# Reading a minibinder interface, one mutant at a time

An arginine stands out from a helix of our target, offering a positive tip for salt bridges and a long stalk to pack against. The target is an SCP2 sterol-binding domain-containing protein from Glycomycetaceae, possibly just one domain of it, and the binder is an 85-residue minibinder. Every structure and change in binding here is computed, with no measurement to confirm it.

Target: MATVAECRQILEKMVGSADSKVEKYEGLKDFKRSLVCDITDLGVSFRGVIDDGRFSNLDEGDDPDAEVRMSIASDDLVKVKKKELSPAKALLTGKVKIKASVKDLNRLRKALKVD

Starting binder: ESKKELIKEFDELLEEQFELVEKAEGSSSVPSSIIEAARANLRKNAAFYLLAPPSDGDDFGFSDEELEIMIKQVRKSIERLKKAL

This is the structural model for those sequences.
């Protein structure tokens, strides 16, 4: 079981909130969505916004109306960071769950695909 | 490299699948079972990009064989949508 602080650090790095990932998300310029990540075994949530290709700082707390929601256990989040668990396989085995509309997921796919 | 070609094919098929699903949802003649199966397949596959974006030639952590199976599944969904439209 990882700590809340470890999970926050991992999530902040993944979304690039302190990083140069803005260029990678150019296809999201007119896309604004509320986000939540639930850390299921710790009983905490992190919330943020993606707006105009940039992720906000993450705040601890739930947003029940979040437009995009992810859930993962703290141990699995650490394994994903360490590349010990494939994120795609984590989705297939139910270790990661994502709630978002097909339209939103397709828009994210288009912005994140390799050209 | 064959992995990069498979990823490109997969991505193009997902875009085609999305367009067909949108068209089918606007049509009263397409069975809901076909639409919902396509939506579920597309939702799952599009979500891989959120968690494991294939940047700089990276993949989702799938083998070529696994990608080929996934591609066949998307093609089958597309075929069913086209026949129903």
């Amino acid at each position: 079981m990882a700590t809340v602080a470890e999970c926050r650090q991992i999530l902040e790095k993944m979304v690039g909130s302190a990083d140069s990932k803005v260029e990678k998300y150019e296809g999201l310029k007119d896309f604004k969505r509320s986000l939540v990540c639930d850390i299921t075994d710790l009983g905490v949530s992190f919330r943020g916004v993606i707006d105009d290709g940039r992720f906000s700082n993450l705040d601890e707390g739930d947003d029940p109306d979040a437009e995009v929601r992810m859930s993962i256990a703290s141990d699995d989040l650490v394994k994903v960071k360490k590349k010990e668990l494939s994120p795609a396989k984590a989705l297939l085995t139910g270790k990661v769950k994502i709630k978002a509309s097909v339209k939103d997921l397709n828009r994210l796919r288009k912005a994140l695909k390799v050209d | 490299e064959s992995k990069k070609e498979l990823i490109k094919e997969f991505d193009e098929l997902l875009e085609e699948q999305f367009e067909l699903v949108e068209k089918a949802e606007g049509s009263s003649s397409v069975p809901s079972s076909i639409i919902e199966a396509a939506r579920a397949n597309l939702r799952k596959n599009a979500a891989f990009y959120l968690l494991a974006p294939p940047s700089d030639g990276d993949d989702f952590g799938f083998s070529d064989e696994e990608l080929e199976i996934m591609i066949k599944q998307v093609r089958k969904s597309i075929e069913r949508l086209k026949k129903a439209l």

Substitutions are always in the binder, and the residues they contact belong to the target. Each mutant is compared with the parent, the best design so far. Substitutions come in pairs, so neither alone can take the credit or blame.

## 1. Positions 49 and 54

Tyr49, in helix 2, packs against Arg109, Leu112 and Lys113; loop residue Pro54 meets Val114. Is changing tyrosine 49 to asparagine and proline 54 to isoleucine favourable for binding?

Unfavourable, the prediction says. The binder shifts, Asn49 keeps only Arg109, and Ile54 turns to Met14. Asparagine probably cannot cover the surface the ring does.

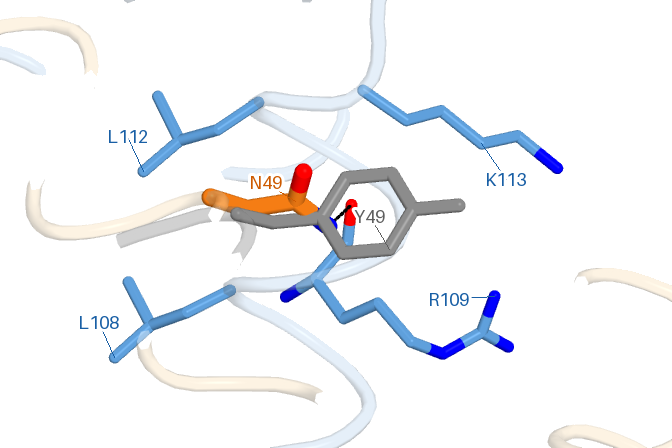
Tyrosine 49 to asparagine near Arg109, Leu112 and Lys113, with the old side chain gray, the new one orange and target residues blue. The close-ups each come from a single predicted structure, whose polar contacts are dashed; the discussion ignores those that don't recur across predictions.

## 2. Positions 43 and 51

In helix 2, Arg43 lies against Val102 and Leu105, and Leu51 against Pro87, Leu91, Val96 and Ile98. Do arginine 43 to glutamine and leucine 51 to arginine help or hinder?

They are predicted to hinder. The binder moves; Gln43 hydrogen-bonds to the Ala100 backbone but loses its packing, and Arg51 only grazes Leu112. A charge likely suits leucine's greasy patch poorly.

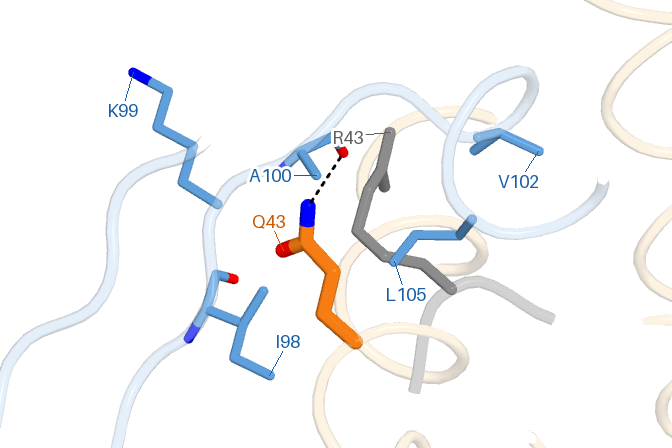
Arginine 43 to glutamine near Ala100, Val102 and Leu105.

## 3. Positions 18 and 70

Phe18, in helix 1, contacts Val102, Lys103 and Asn106; the binder's Met70, in helix 3, has no steady partner. Do phenylalanine 18 to histidine and methionine 70 to leucine improve binding?

Yes, by prediction, and this mutant becomes the parent. His18 hydrogen-bonds to Asn106, suggesting a polar ring suits that amide, while Leu70 still makes no lasting contact. The binder's Ser55 also gains hydrogen bonds to the Leu112 backbone.

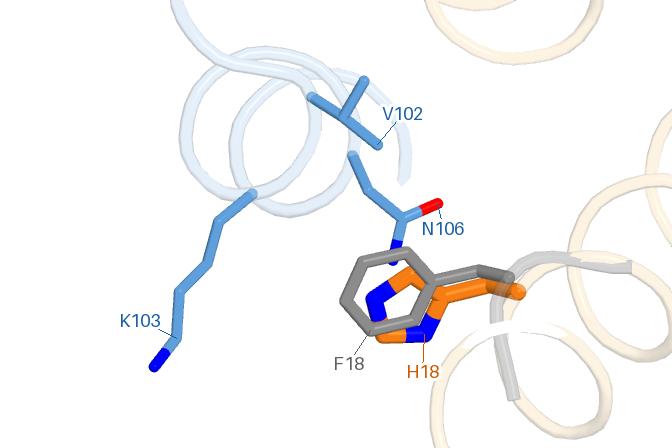
Phenylalanine 18 to histidine near Val102, Lys103 and Asn106.

## 4. Positions 11 and 55

Asp11, in helix 1, forms a salt bridge with Arg109 and touches Lys113; loop residue Ser55 holds Leu112. With aspartate 11 to glutamate and serine 55 to asparagine, is this a better binder?

No, it is modelled as far poorer. Glu11 keeps only Lys113, and Asn55 leaves Leu112, just brushing Val114. Both positions may need short side chains to align their polar groups.

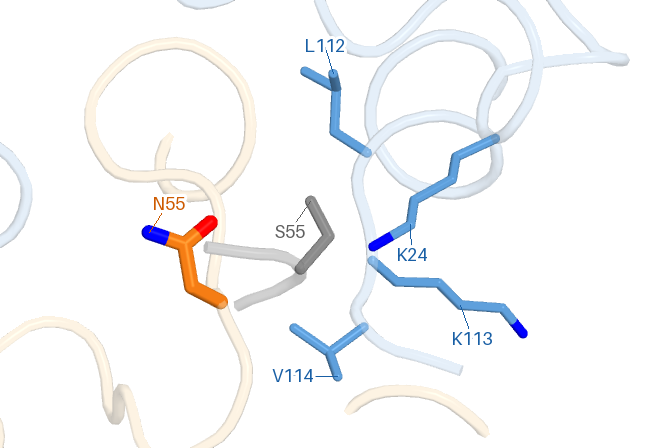
Serine 55 to asparagine near Leu112, Lys113 and Val114.

## 5. Positions 14 and 42

Leu14, in helix 1, rests on Arg109, and Leu42, in helix 2, on Val102. Are leucine 14 to arginine and leucine 42 to asparagine a gain, a loss or neutral?

A large predicted loss. No reliable binding arrangement emerges, so new contacts are unknown. Plausibly, Arg14 repels Arg109 and Asn42 removes hydrophobic packing.

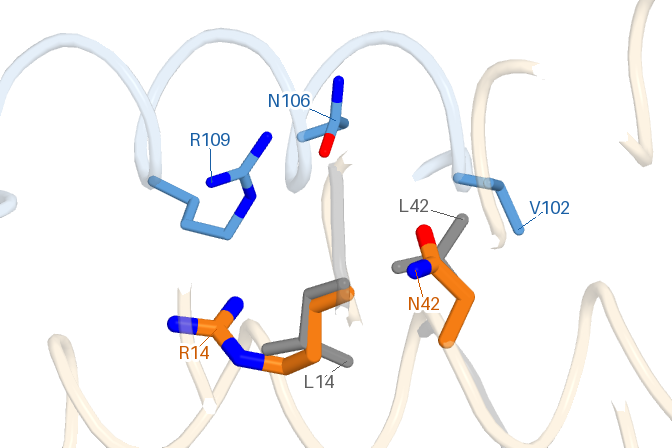
Leucine 14 to arginine and leucine 42 to asparagine, overlaid on the parent's pose near Val102 and Arg109.

## 6. Positions 43 and 50

Arg43 now hydrogen-bonds to the Ala100 backbone besides packing against Val102 and Leu105. Leu50, also in helix 2, skims Ile98 and Leu112. Do arginine 43 to tyrosine and leucine 50 to methionine give better affinity?

No, predicted affinity is much poorer. Met50 reaches Ile98 and Leu108, but Tyr43 retains only Leu105, and the binder's Ser55 releases Leu112. The added packing apparently cannot repay those losses.

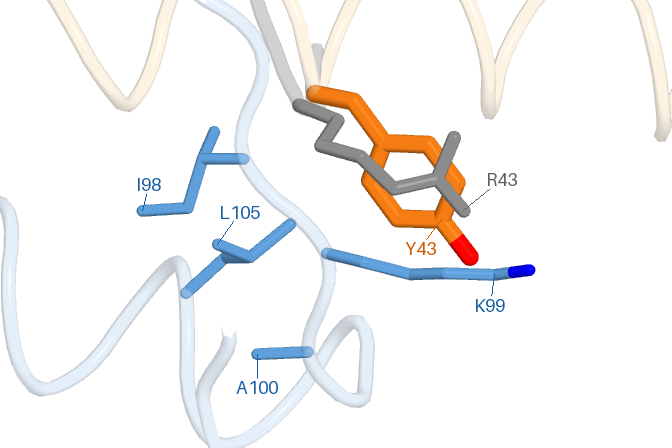
Arginine 43 to tyrosine near Ala100 and Leu105, with the parent overlaid on the new pose.

## 7. Positions 11 and 46

Asp11 pairs with Arg109, and Ala46, in helix 2, sits against Leu105. Is changing aspartate 11 to serine and alanine 46 to histidine favourable?

It is computed to be strongly unfavourable, with no dependable placement on the target. Serine lacks the charge for a salt bridge, and histidine may crowd a space sized for alanine.

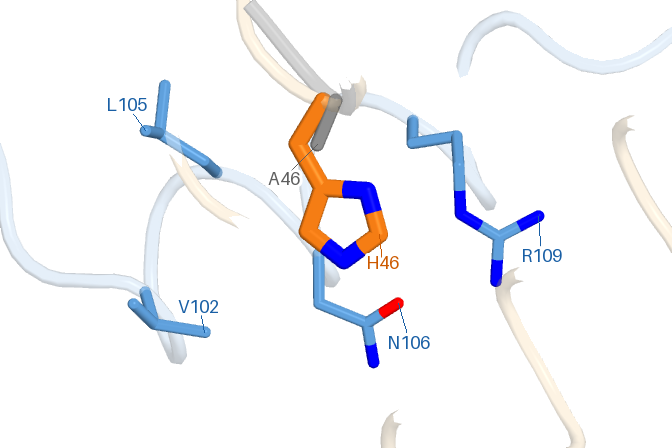
Alanine 46 to histidine near Val102, Leu105 and Arg109.

## 8. Positions 15 and 66

Glu15, in helix 1, forms salt bridges with Arg109 and Lys110, and Glu66, in helix 3, with Lys89. What is your verdict on glutamate 15 to phenylalanine and glutamate 66 to aspartate?

A serious hindrance, as predicted. Phe15 hardly meets its former partners, Asp66 moves to Ser86 and Ala88, and the binder's Ser55 loses Leu112. An uncharged ring probably serves this positive patch poorly.

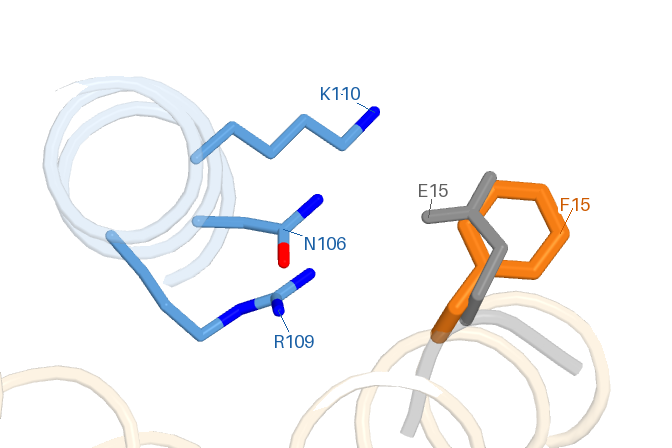
Glutamate 15 to phenylalanine near Asn106, Arg109 and Lys110.

## 9. Positions 51 and 66

Leu51 touches Pro87, Leu91, Val96 and Ile98, while Glu66 pairs with Lys89. Do leucine 51 to valine and glutamate 66 to lysine improve binding?

Yes, in the prediction, and both carry forward. Val51 keeps Pro87 and Leu91, while Lys66 gives up the salt bridge and lies against Leu92. These contacts do not readily explain the gain.

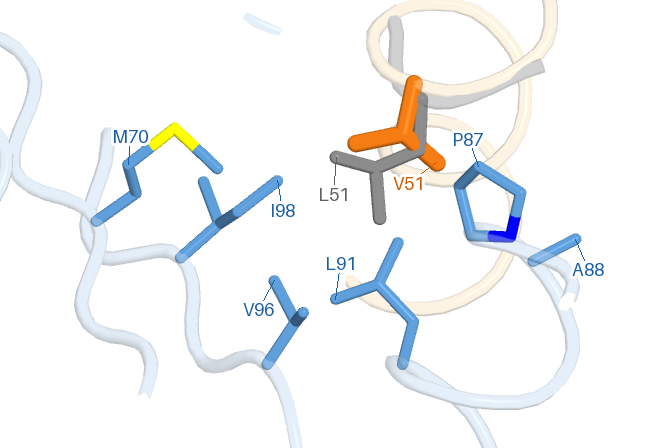
Leucine 51 to valine near Pro87, Leu91, Val96 and Ile98.

## 10. Positions 42 and 62

Leu42 meets Val102; loop residue Phe62 covers Ala88, Lys89 and Leu92. With leucine 42 to valine and phenylalanine 62 to leucine, does the mutant bind better than the parent?

No, it is expected to bind less well. Val42 keeps Val102, but Leu62 misses Lys89. The smaller side chains may bury less surface.

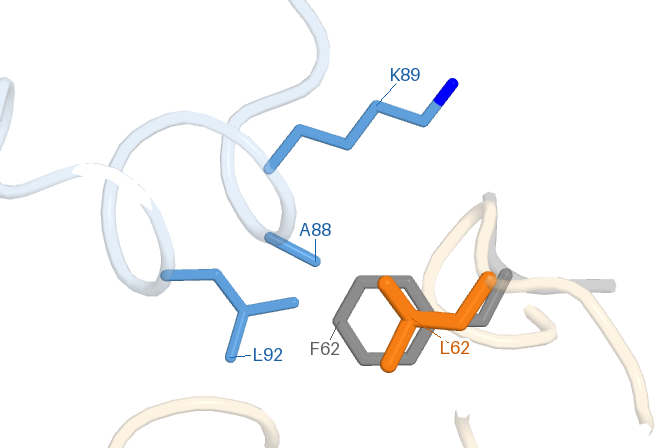
Phenylalanine 62 to leucine near Ala88, Lys89 and Leu92.

## 11. Positions 11 and 15

Asp11 and Glu15 both form salt bridges with Arg109. Would you call aspartate 11 to tyrosine with glutamate 15 to aspartate a gain, a loss or neutral?

A large computed loss. Asp15 preserves its bridge, but Tyr11 scarcely reaches Arg109. The binder shifts and its His18 loses the bond to Asn106, suggesting that the acids help position helix 1.

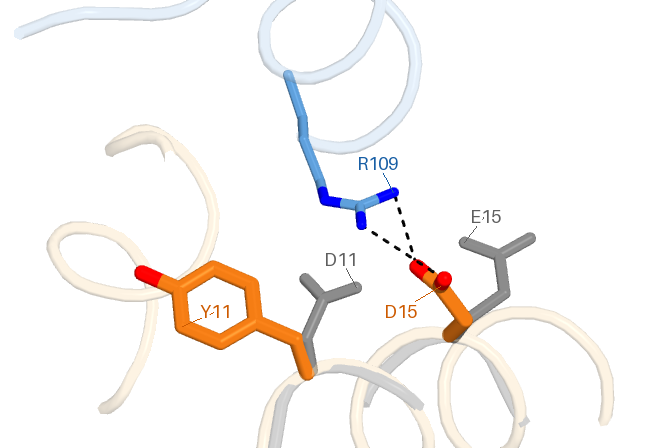
Aspartate 11 to tyrosine and glutamate 15 to aspartate near Arg109, with the parent overlaid on the new pose.

## 12. Positions 43 and 60

Arg43 engages Ala100, Val102 and Leu105; the backbone of loop residue Phe60 hydrogen-bonds to Ser86. Do arginine 43 to glutamate and phenylalanine 60 to proline raise affinity?

No, modelled affinity falls sharply. Glu43 keeps only Leu105, Pro60 has no steady partner, and the binder's Ser55 loses its bonds to Leu112. Glutamate cannot donate to a backbone carbonyl, and proline may distort the loop.

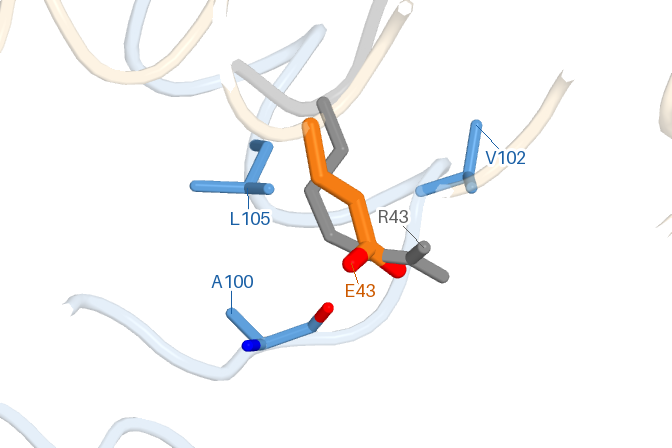
Arginine 43 to glutamate near Ala100, Val102 and Leu105.

## 13. Positions 15 and 49

Glu15 pairs with Arg109, while Tyr49 spans Arg109, Leu112 and Lys113. Is changing glutamate 15 to methionine and tyrosine 49 to histidine favourable?

The prediction is strongly unfavourable, and the binder finds no convincing position. Removing a charge and shrinking a ring probably loosen the hold around Arg109.

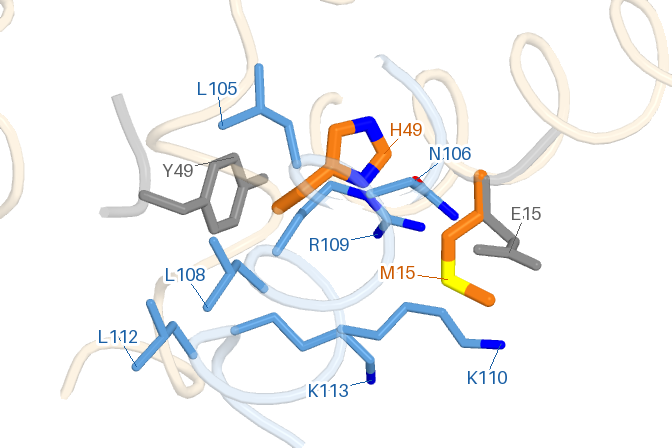
Glutamate 15 to methionine and tyrosine 49 to histidine, overlaid on the parent's pose near Arg109, Leu112 and Lys113.

## 14. Positions 47 and 54

Ala47, in helix 2, lightly touches Leu91, Ile98 and Leu105; Pro54 skims Leu112, Lys113 and Val114. Are alanine 47 to methionine and proline 54 to isoleucine a help or a hindrance?

A predicted hindrance. Met47 packs against the residues alanine only brushed, but Ile54 turns to Met14 and Pro87, and the binder's Pro53 and Ser55 lose contacts with Leu112. Proline 54 may keep this loop in shape.

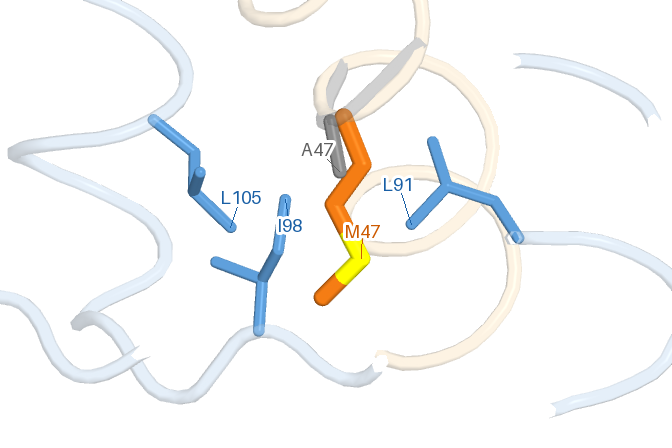
Alanine 47 to methionine near Leu91, Ile98 and Leu105.

## 15. Positions 11 and 56

Asp11 forms a salt bridge with Arg109, and loop residue Asp56 with Lys21. Do aspartate 11 to tyrosine and aspartate 56 to asparagine improve binding?

No, predicted binding is much worse, without a trustworthy arrangement to inspect. Each substitution removes an acid facing a positive residue, a likely cause.

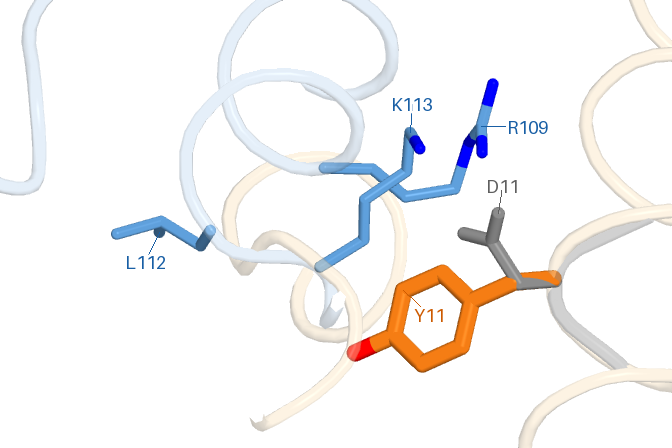
Aspartate 11 to tyrosine, overlaid on the parent's pose near Arg109, Leu112 and Lys113.

## 16. Positions 50 and 61

Leu50 now packs against Leu108; loop residue Gly61 just brushes Lys89. With leucine 50 to isoleucine and glycine 61 to aspartate, is this a better binder?

Yes, it is computed to be better and becomes the parent. Ile50 adds Ile98, while Asp61 touches Ser86 and gains a salt bridge and backbone hydrogen bond with Lys89. The binder's Asp56 also pairs with Lys24. Hydrophobic fit and charge matching may both contribute.

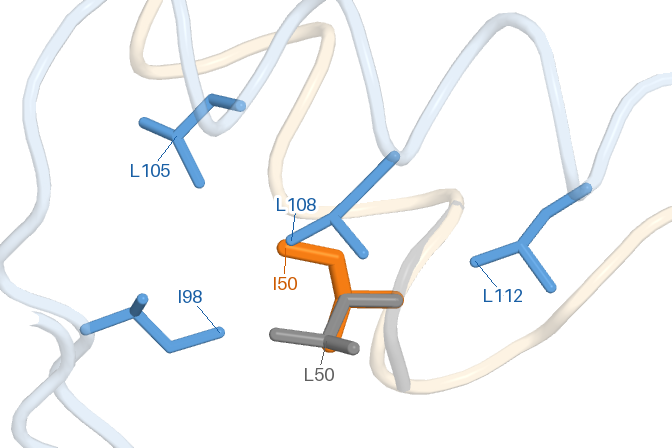
Leucine 50 to isoleucine near Ile98, Leu105 and Leu108.

## 17. Positions 51 and 55

Val51 contacts Pro87 and Leu91; Ser55 hydrogen-bonds to Leu112. Are valine 51 to leucine and serine 55 to phenylalanine a gain, a loss or neutral?

A large modelled loss. Leu51 keeps valine's partners, but Phe55 makes no steady contact, and the binder's Pro53 and Asp56 lose packing. Bulk at 55 probably displaces the loop.

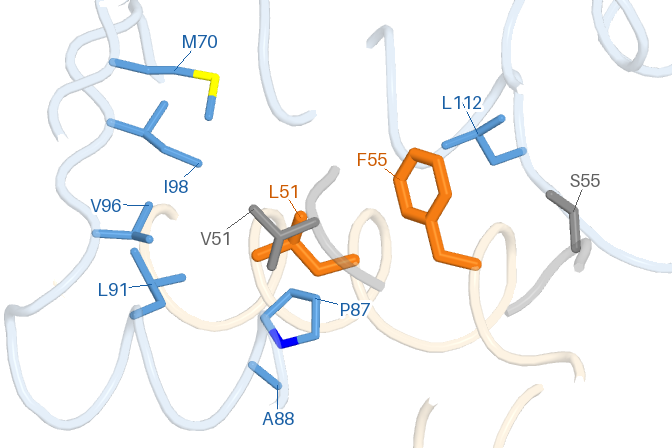
Valine 51 to leucine and serine 55 to phenylalanine near Pro87, Leu91 and Leu112.

## 18. Positions 43 and 53

Arg43 bonds to the Ala100 backbone, and loop residue Pro53 rests on Leu112. Do arginine 43 to lysine and proline 53 to aspartate give better affinity?

No, expected affinity is far poorer. Lys43 keeps Val102 and Leu105 but loses the hydrogen bond. Asp53 pairs with Lys21, while the binder's Ser55 loses its backbone bond to Leu112. The new salt bridge seemingly cannot compensate.

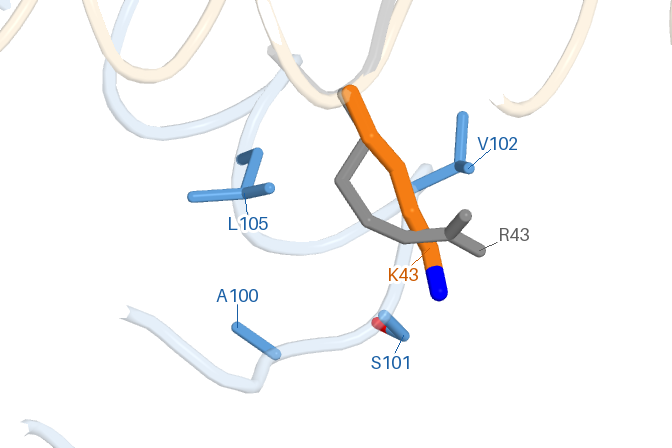
Arginine 43 to lysine near Ala100, Val102 and Leu105.

## 19. Positions 43 and 44

Arg43 engages Ala100, Val102 and Leu105; its neighbour Lys44 has no steady partner. Is changing arginine 43 to lysine and lysine 44 to phenylalanine favourable?

Strongly unfavourable, by prediction. Phe44 gains Leu91 and Leu92, but Lys43 again misses Ala100, and the binder's Tyr49 and Pro53 lose Leu112. Positive charge alone seems insufficient at 43.

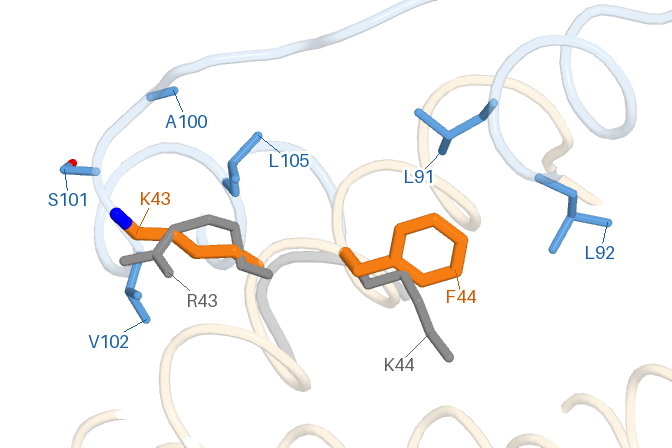
Arginine 43 to lysine and lysine 44 to phenylalanine near Leu91, Leu92, Ala100 and Val102.

## What this target wants

Mutant 16 is the best design, with a confidently modelled interface and far better predicted binding than the start. It carries His18, Ile50, Val51, Asp61, Lys66 and Leu70.

Final binder: ESKKELIKEFDELLEEQHELVEKAEGSSSVPSSIIEAARANLRKNAAFYIVAPPSDGDDFDFSDEKLEILIKQVRKSIERLKKAL

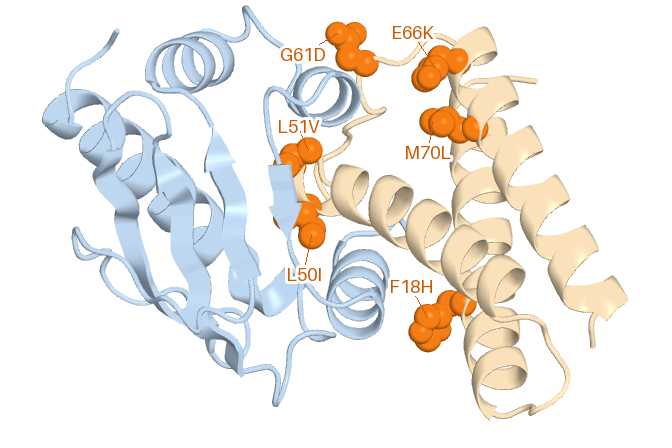
The final complex, with the target pale blue, the binder pale orange and side chains that differ from the start as orange spheres.

The predictions favour surrounding the target's Arg109 with the binder's Asp11, Glu15, Leu14 and Tyr49, and offering His18 to the target's Asn106. In helix 2, they favour Arg43, which combines packing with a bond to the target's Ala100 backbone as no tested replacement does. Nearby, the binder's Leu42, Ala46, Phe48, Ile50 and Val51 cover the hydrophobic surface formed by the target's Leu91, Ile98, Val102, Leu105 and Leu108.

In the binder's loop, they favour prolines at 53 and 54, a small Ser55 against the target's Leu112, a ring at 62, and acids at 56 and 61 facing the target's Lys21, Lys24 and Lys89.

Although paired substitutions leave individual effects uncertain, the predictions argue against removing the acids around Arg109, putting charge into the hydrophobic patch, or gaining contacts at the expense of the loop's hold on Leu112.